# Reading a nanobody's interface with HypA

HypA is a maturation factor that helps deliver nickel to hydrogenases. The version targeted here comes from Myxococcia, and the sequence may cover just one domain.

Target: MHEASIAAGIIDRLLEHPQLAGRRIRVVRLKVGRLSTVVPENLEFVFGAIAAGTRVEGARLEIEVVPARAVCLACGHAFEIEDPIFLCPACAAGRLRLESGRELSLESVETED

Starting nanobody: QVQLVESGGGLVQAGGSLRLSCAASGFTFRVWRMEWYRQAPGKEREGVALIWGDGHGTRYADSVKGRFTISRDNAKNTVYLQMNSLKPEDTAVYYCNVLLNGSDGLKIKYWGQGTQVTVSA

Predicted complex (target, then binder):
Amino acid sequence: MHEASIAAGIIDRLLEHPQLAGRRIRVVRLKVGRLSTVVPENLEFVFGAIAAGTRVEGARLEIEVVPARAVCLACGHAFEIEDPIFLCPACAAGRLRLESGRELSLESVETED
Amino acid sequence: QVQLVESGGGLVQAGGSLRLSCAASGFTFRVWRMEWYRQAPGKEREGVALIWGDGHGTRYADSVKGRFTISRDNAKNTVYLQMNSLKPEDTAVYYCNVLLNGSDGLKIKYWGQGTQVTVSA
Repeated sequence: MHEASIAAGIIDRLLEHPQLAGRRIRVVRLKVGRLSTVVPENLEFVFGAIAAGTRVEGARLEIEVVPARAVCLACGHAFEIEDPIFLCPACAAGRLRLESGRELSLESVETED
Repeated sequence: QVQLVESGGGLVQAGGSLRLSCAASGFTFRVWRMEWYRQAPGKEREGVALIWGDGHGTRYADSVKGRFTISRDNAKNTVYLQMNSLKPEDTAVYYCNVLLNGSDGLKIKYWGQGTQVTVSA
């Protein structure tokens, strides 16, 4: 499952991180773009399950959903994409440059202690 | 290894004073902002005060302005919180923290274990 692979990768990165060695993790902060296929509630659930028995067990997963922003290549209008409409609201053209919305990144963590 | 160790907590009557210390090691203390937080039973941790690495900037929560003073001694790698005119509402575990950049760009916030402050009426 897509969220399970993401959660496992994040947890592996945290467990292998030399600056986090031996420390319990209390908070994990992610950025997730709106145009990713990630469902935050599913990711939180799977993250908790995979973290069990590790130093990441019980950590709060905080997810910032990053809006999908675009610029129209036909008229230059900047806007936020409203799902499922990928058309410029000013001129109805379908040629867009994405400025944000595809992020999937581990931004910060907080240790316990 | 980054370590933060708080001390100086205790039981004090309302109107009294305490000075908390946070001894830091394992990083270049003088360049990093240090913060004090507190957590009362059943509540989330809340910010109390912060101090920039050069010592020129401080900020305080509204609830402690005029009563609490944060300071640092870069020679001793220690940040302090002088707490005056204490109120029962100040009862909490007090934590220091630092937010560092890891070598891979991951930001890591390190917390100390905390020191208990109890203010009796």

The site combines a target strand, L106 to E112, with neighboring helix and loop residues including R13, H17, Q19, L20 and R23. The nanobody meets it mainly through its CDR3 loop. Numbering is sequential along each chain, rather than following an antibody scheme.

Every structure and binding outcome here is computed, and none is measured. Each design is built from and compared with the reference, the best design so far.

## CDR3 and its flanks

What does S103->N/Y110->P do? In CDR3, S103 makes a backbone hydrogen bond to the target's Q19, while Y110 hydrogen-bonds to the Q19 backbone and rests against R23 and T111.

Prediction: The design outperforms the start in silico and becomes the reference, carrying both substitutions forward. N103 keeps its bond, while P110 only grazes R23 and T111. Framework W111 gains backbone hydrogen bonds to those two target residues, and binder I108 reaches Q19. Binder K109 loses one bond to T111, and framework R45 no longer sits near the target's like-charged R26. Proline may set the backbone up for W111's new bonds, though neither substitution is tested alone.

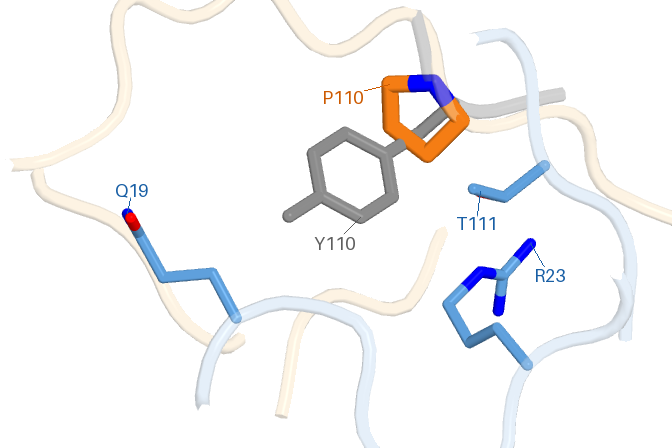
Y110->P beside target Q19, R23 and T111, with the old side chain gray, the new one orange and target residues blue. Throughout, dashed lines are the polar contacts of just the one model drawn; some don't hold up in repeat predictions, and the text doesn't count them.

How does K107->R/P110->I fare? Binder K107 pairs backbone to backbone with the target's E107 and V109 and lies against S108, while P110 brushes R23 and T111.

Prediction: It scores far below the reference. R107 preserves the lysine's contacts and I110 leans on R23, but W111 loses its new backbone bonds and R45 again approaches R26. That fits the idea that proline helps position its neighbor.

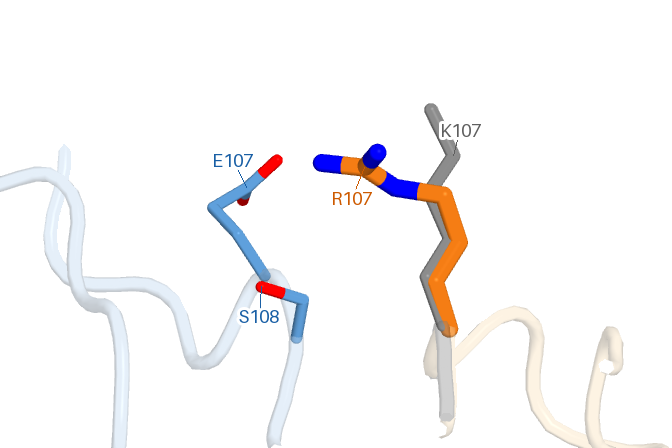
K107->R with target E107 and S108.

What about K107->Y/P110->H, which puts aromatic rings at the same strand-pairing position and the same light contact with R23 and T111?

Prediction: The design is far less likely to bind, by the model, and has no reliable placement on the target. Losing proline's backbone restraint may contribute again, but the tyrosine could also be responsible.

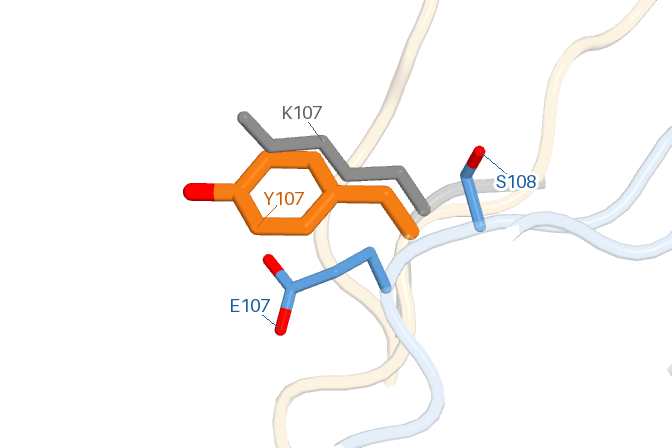
K107->Y with target E107 and S108.

## Where CDR3 meets the helices and strand

What happens with D104->G/I108->V? Binder D104 forms a salt bridge with the target's R13 and a hydrogen bond with H17. I108 nestles against Q19, L20 and V109.

Prediction: Binding is predicted to diminish sharply. The pose shifts, G104 makes no lasting contact, and V108 keeps L20 and V109 but loses Q19. Removing a charged anchor while shrinking a hydrophobic one probably leaves the loop less firmly seated.

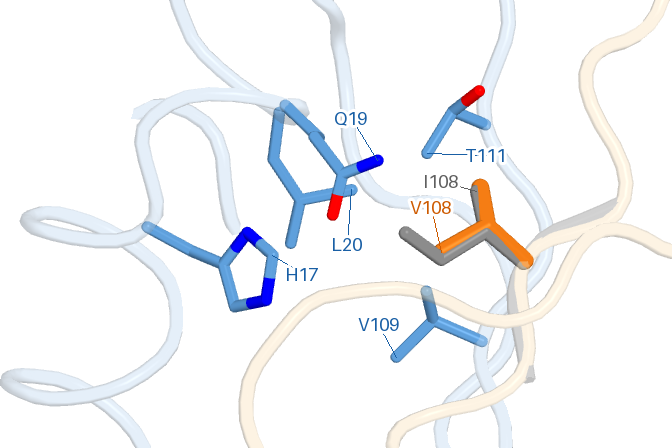
I108->V among target H17, Q19, L20, V109 and T111.

Where does F29->S/N103->P lead? F29, in CDR1, has no consistent target contact, and N103 makes the backbone hydrogen bond to the target's Q19.

Prediction: This pair underperforms heavily in silico. S29 gains a hydrogen bond to Q19 and binder Q1 meets the target's G22, but P103 only skims Q19. Proline cannot donate a backbone hydrogen bond and may distort the loop, while removing F29 could disturb the nanobody's own packing.

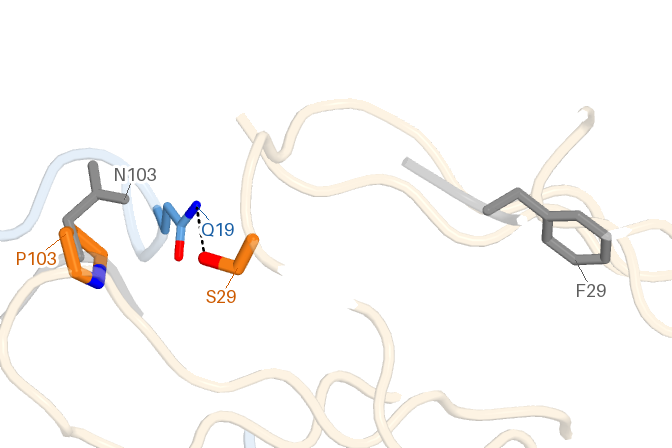
N103->P and F29->S around target Q19.

What is the effect of L106->Y/I108->V? The binder's L106 sits against the target's L106, S108 and V109, next to I108's patch of Q19, L20 and V109.

Prediction: The pair is predicted to be severely damaging, with no trustworthy pose. Tyrosine may be too bulky and polar for the leucine's place, and valine may underfill the adjoining space.

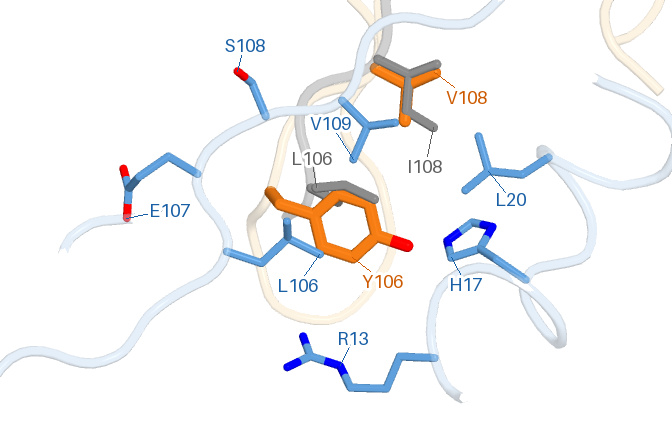
L106->Y and I108->V with nearby target residues, including L20, L106 and V109.

And L106->I/K109->R? Alongside that leucine's hydrophobic contacts, binder K109 pairs its backbone with the target's V109 and T111 and lies along E110.

Prediction: The design scores below the reference. I106 keeps target L106 and S108 but trades V109 for R13. R109 retains the lysine's contacts, and binder Q1 gains a hydrogen bond to the target's A21 backbone. Isoleucine's earlier branch point may fit less well, although the arginine could also carry a cost.

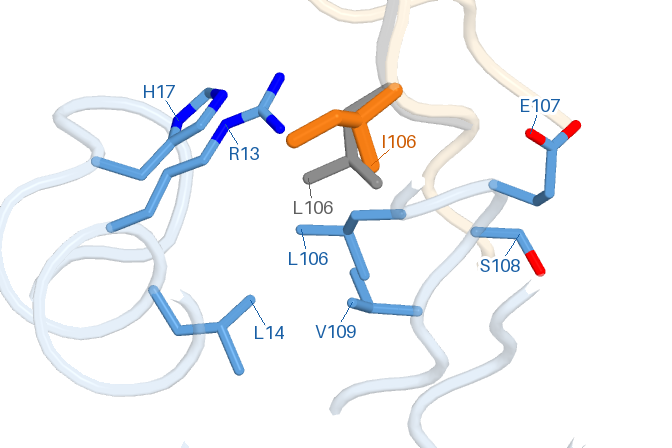
L106->I with nearby target residues, including R13, L106, S108 and V109.

What follows from I108->T/K109->P? These binder positions supply the packing against target Q19, L20 and V109, and the backbone pairing with V109 and T111.

Prediction: Binding becomes far less likely, by the model, and no dependable pose emerges. Threonine brings a hydroxyl to a largely hydrophobic patch, and proline removes a backbone NH of the kind strand pairing uses. Either could undo the fit.

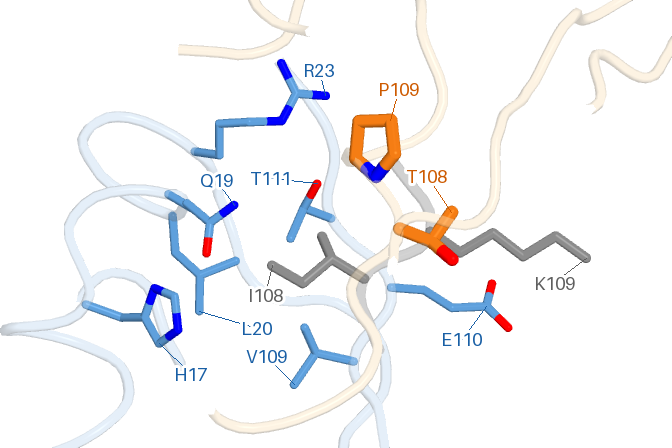
I108->T and K109->P laid onto the reference pose, near target L20, V109, E110 and T111.

How does the model treat D104->R/G105->M? Binder D104 engages the target's R13 and H17, while G105 makes only glancing contact with E107.

Prediction: It places the design far below the reference and cannot settle on a complex. Arginine would bring a positive charge toward R13, where aspartate offers attraction. Replacing glycine may also restrict the loop's bend.

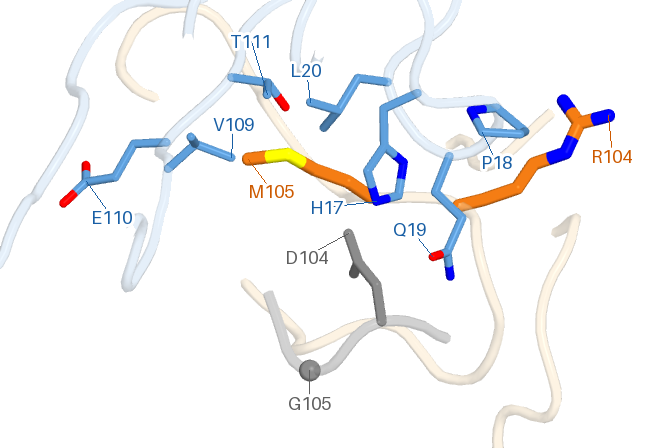
D104->R and G105->M laid onto the reference pose, with target residues including H17, Q19 and L20.

What comes of L106->F/I108->F, at the aliphatic binder residues that together cover the target's L20, L106 and V109?

Prediction: The design underperforms by a wide margin in silico, and its placement is uncertain. Both side chains remain hydrophobic, so shape is a likely problem: rigid rings may not fit between the target's helix and strand.

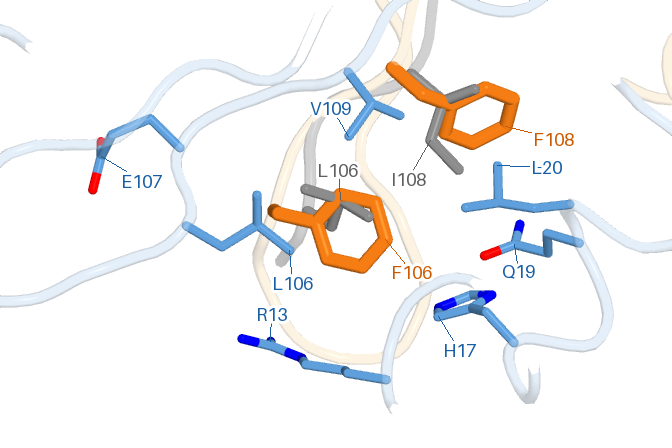
L106->F and I108->F with nearby target residues, including H17, L20, L106 and V109.

How about K107->R/I108->K? Binder K107 pairs with the target strand at E107 and V109, and I108 contacts Q19, L20 and V109.

Prediction: A steep drop in binding is predicted, with no credible pose. R107 keeps its strand pairing in the earlier K107->R/P110->I design, so the lost pose may owe more to placing a charged lysine against L20 and V109.

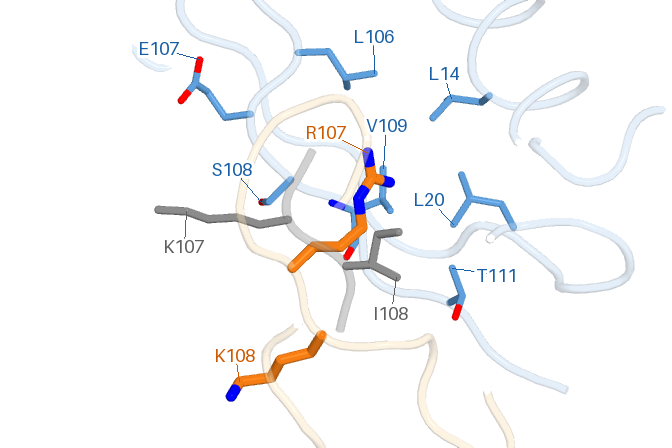
I108->K and K107->R laid onto the reference pose, near target L20, E107, S108 and V109.

What does L106->I/K107->W bring? Both binder residues rest on the target's S108, with the leucine also touching L106 and V109 and the lysine backbone bonding to E107 and V109.

Prediction: It scores far below the reference. Yet both positions keep their contacts, and I106 adds R13. Binder R45 returns to the vicinity of target R26, a possible repulsion, but the contacts do not readily explain so large a drop.

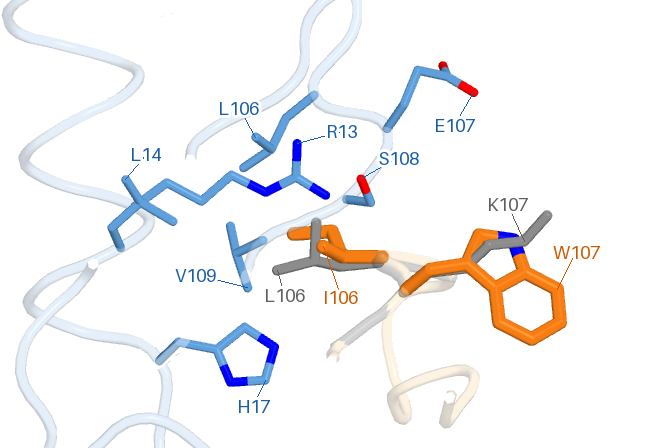
L106->I and K107->W with nearby target residues, including R13, L106, E107 and S108.

Where does L106->M/K109->R land? Binder L106 contacts target L106, S108 and V109, and K109 pairs with V109 and T111 while lying against E110.

Prediction: The design is less likely to bind, by the model. M106 keeps the leucine's partners and adds H17, and R109 preserves the lysine's, so the contacts offer no clear cause. Both designs containing K109->R fall short, but each also replaces the leucine.

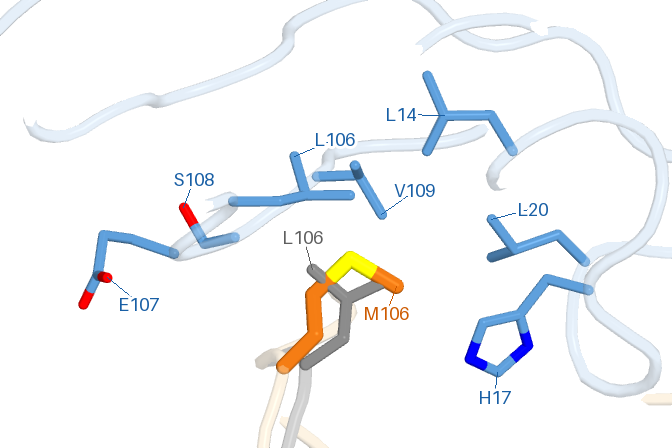
L106->M with nearby target residues, including H17, L106, S108 and V109.

What is the result of L106->P/I108->Y, at the two binder positions that pack around the target's V109 and reach toward L106 and L20?

Prediction: The substitutions are predicted to be highly damaging, and no convincing complex forms. Proline may bend the backbone where it enters the strand pairing, while tyrosine may crowd the space beside L20.

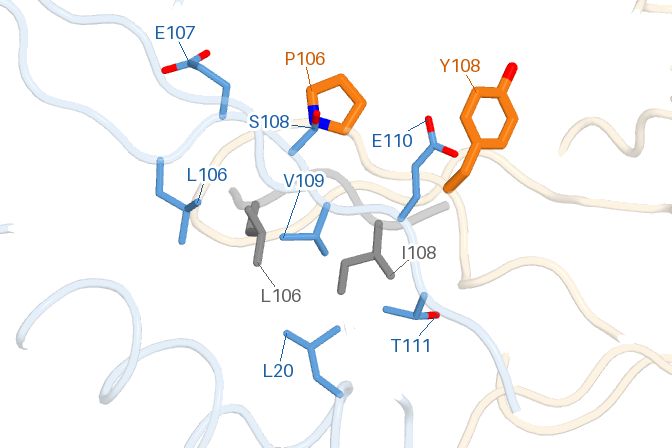
L106->P and I108->Y laid onto the reference pose, near target L20, L106, S108 and V109.

## The CDR3 tip and base

How does D104->M/G105->K compare? Binder D104 holds the target's R13 and H17, and G105 passes lightly by E107.

Prediction: It falls far below the reference, without a well-defined pose. Lysine could in principle attract E107, but methionine cannot form a salt bridge with R13, and the loop again loses glycine's flexibility.

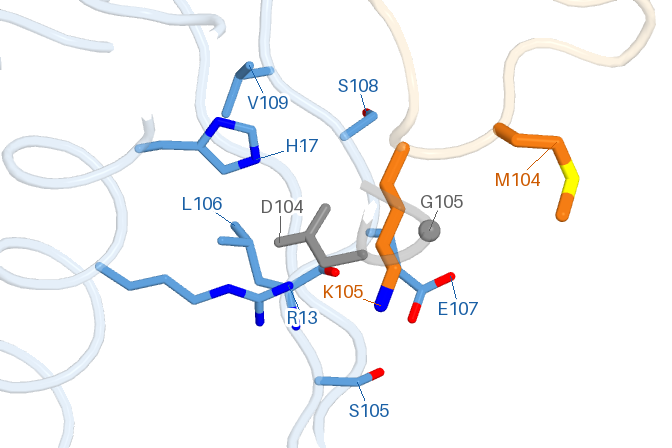
D104->M and G105->K laid onto the reference pose, near target R13, H17 and E107.

What happens with I108->L/P110->K? Binder I108 fits against target Q19, L20 and V109, while P110 grazes R23 and T111.

Prediction: The design underperforms badly in silico, and the model cannot place it with confidence. Leucine matches isoleucine's size but lacks its strand-favoring branching. Lysine both removes the proline's restraint and brings a positive charge near R23, so either change could be the cause.

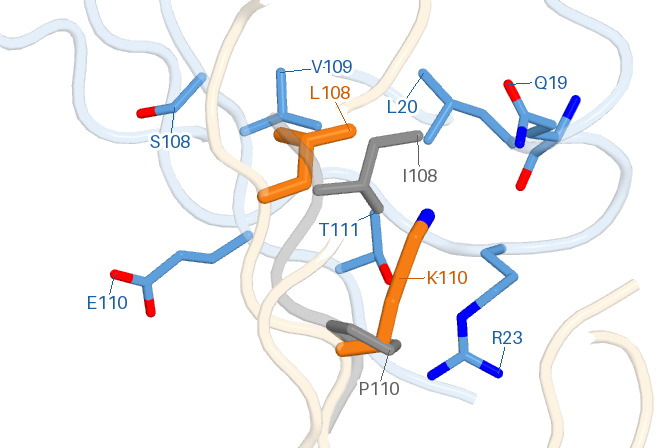
I108->L and P110->K laid onto the reference pose, near target L20, R23, V109 and T111.

And N101->R/G102->A? Both CDR3 residues sit at the edge of the interface, making only faint contact with the target's Q19.

Prediction: The pair is predicted to boost binding, and this design becomes the reference. R101 has no persistent target contact and A102 merely brushes H17 and Q19, so direct contacts do not explain the gain. Alanine may stiffen the loop in a useful shape, but its effect cannot be separated from the arginine's.

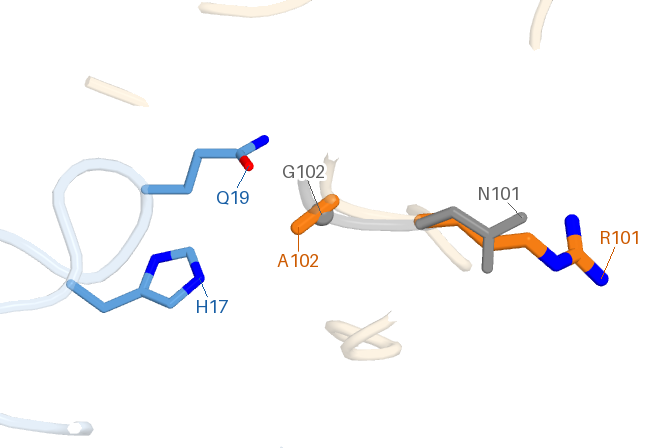
G102->A and N101->R near target H17 and Q19.

## What HypA asks of a binder

The best design overall carries N101->R/G102->A/S103->N/Y110->P. It scores far above the start in silico, and its predicted interface is moderately confident.

Final nanobody: QVQLVESGGGLVQAGGSLRLSCAASGFTFRVWRMEWYRQAPGKEREGVALIWGDGHGTRYADSVKGRFTISRDNAKNTVYLQMNSLKPEDTAVYYCNVLLRANDGLKIKPWGQGTQVTVSA

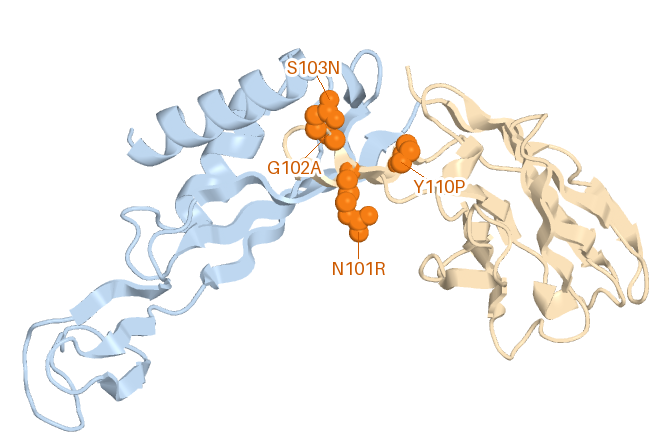
The final complex, with the target pale blue, the binder pale orange and side chains that differ from the start shown as orange spheres.

The predictions favor a CDR3 that pairs with the target strand as an extra strand. Binder K107, K109 and framework W111 bond backbone to backbone with target E107, V109 and T111. W111 also bonds to E110 and R23, and framework V2 to R23. Proline at binder position 110 appears to support this arrangement.

Around that pairing, the model prefers aliphatic side chains of particular shapes: leucine at binder 106 against target L106, S108 and V109, and isoleucine at 108 against L20 and V109. It also favors an acid at 104, facing R13 and H17, with glycine beside it at 105.

The modelled results argue against rings at 106 or 108, polar or charged residues at 108, bulkier replacements for either lysine, loss of the acid at 104, and proline at 103, 106 or 109. Because the substitutions come in pairs, these preferences are inferences. Both predicted gains come from changes at the interface's margins that leave CDR3 residues 104 to 109 intact.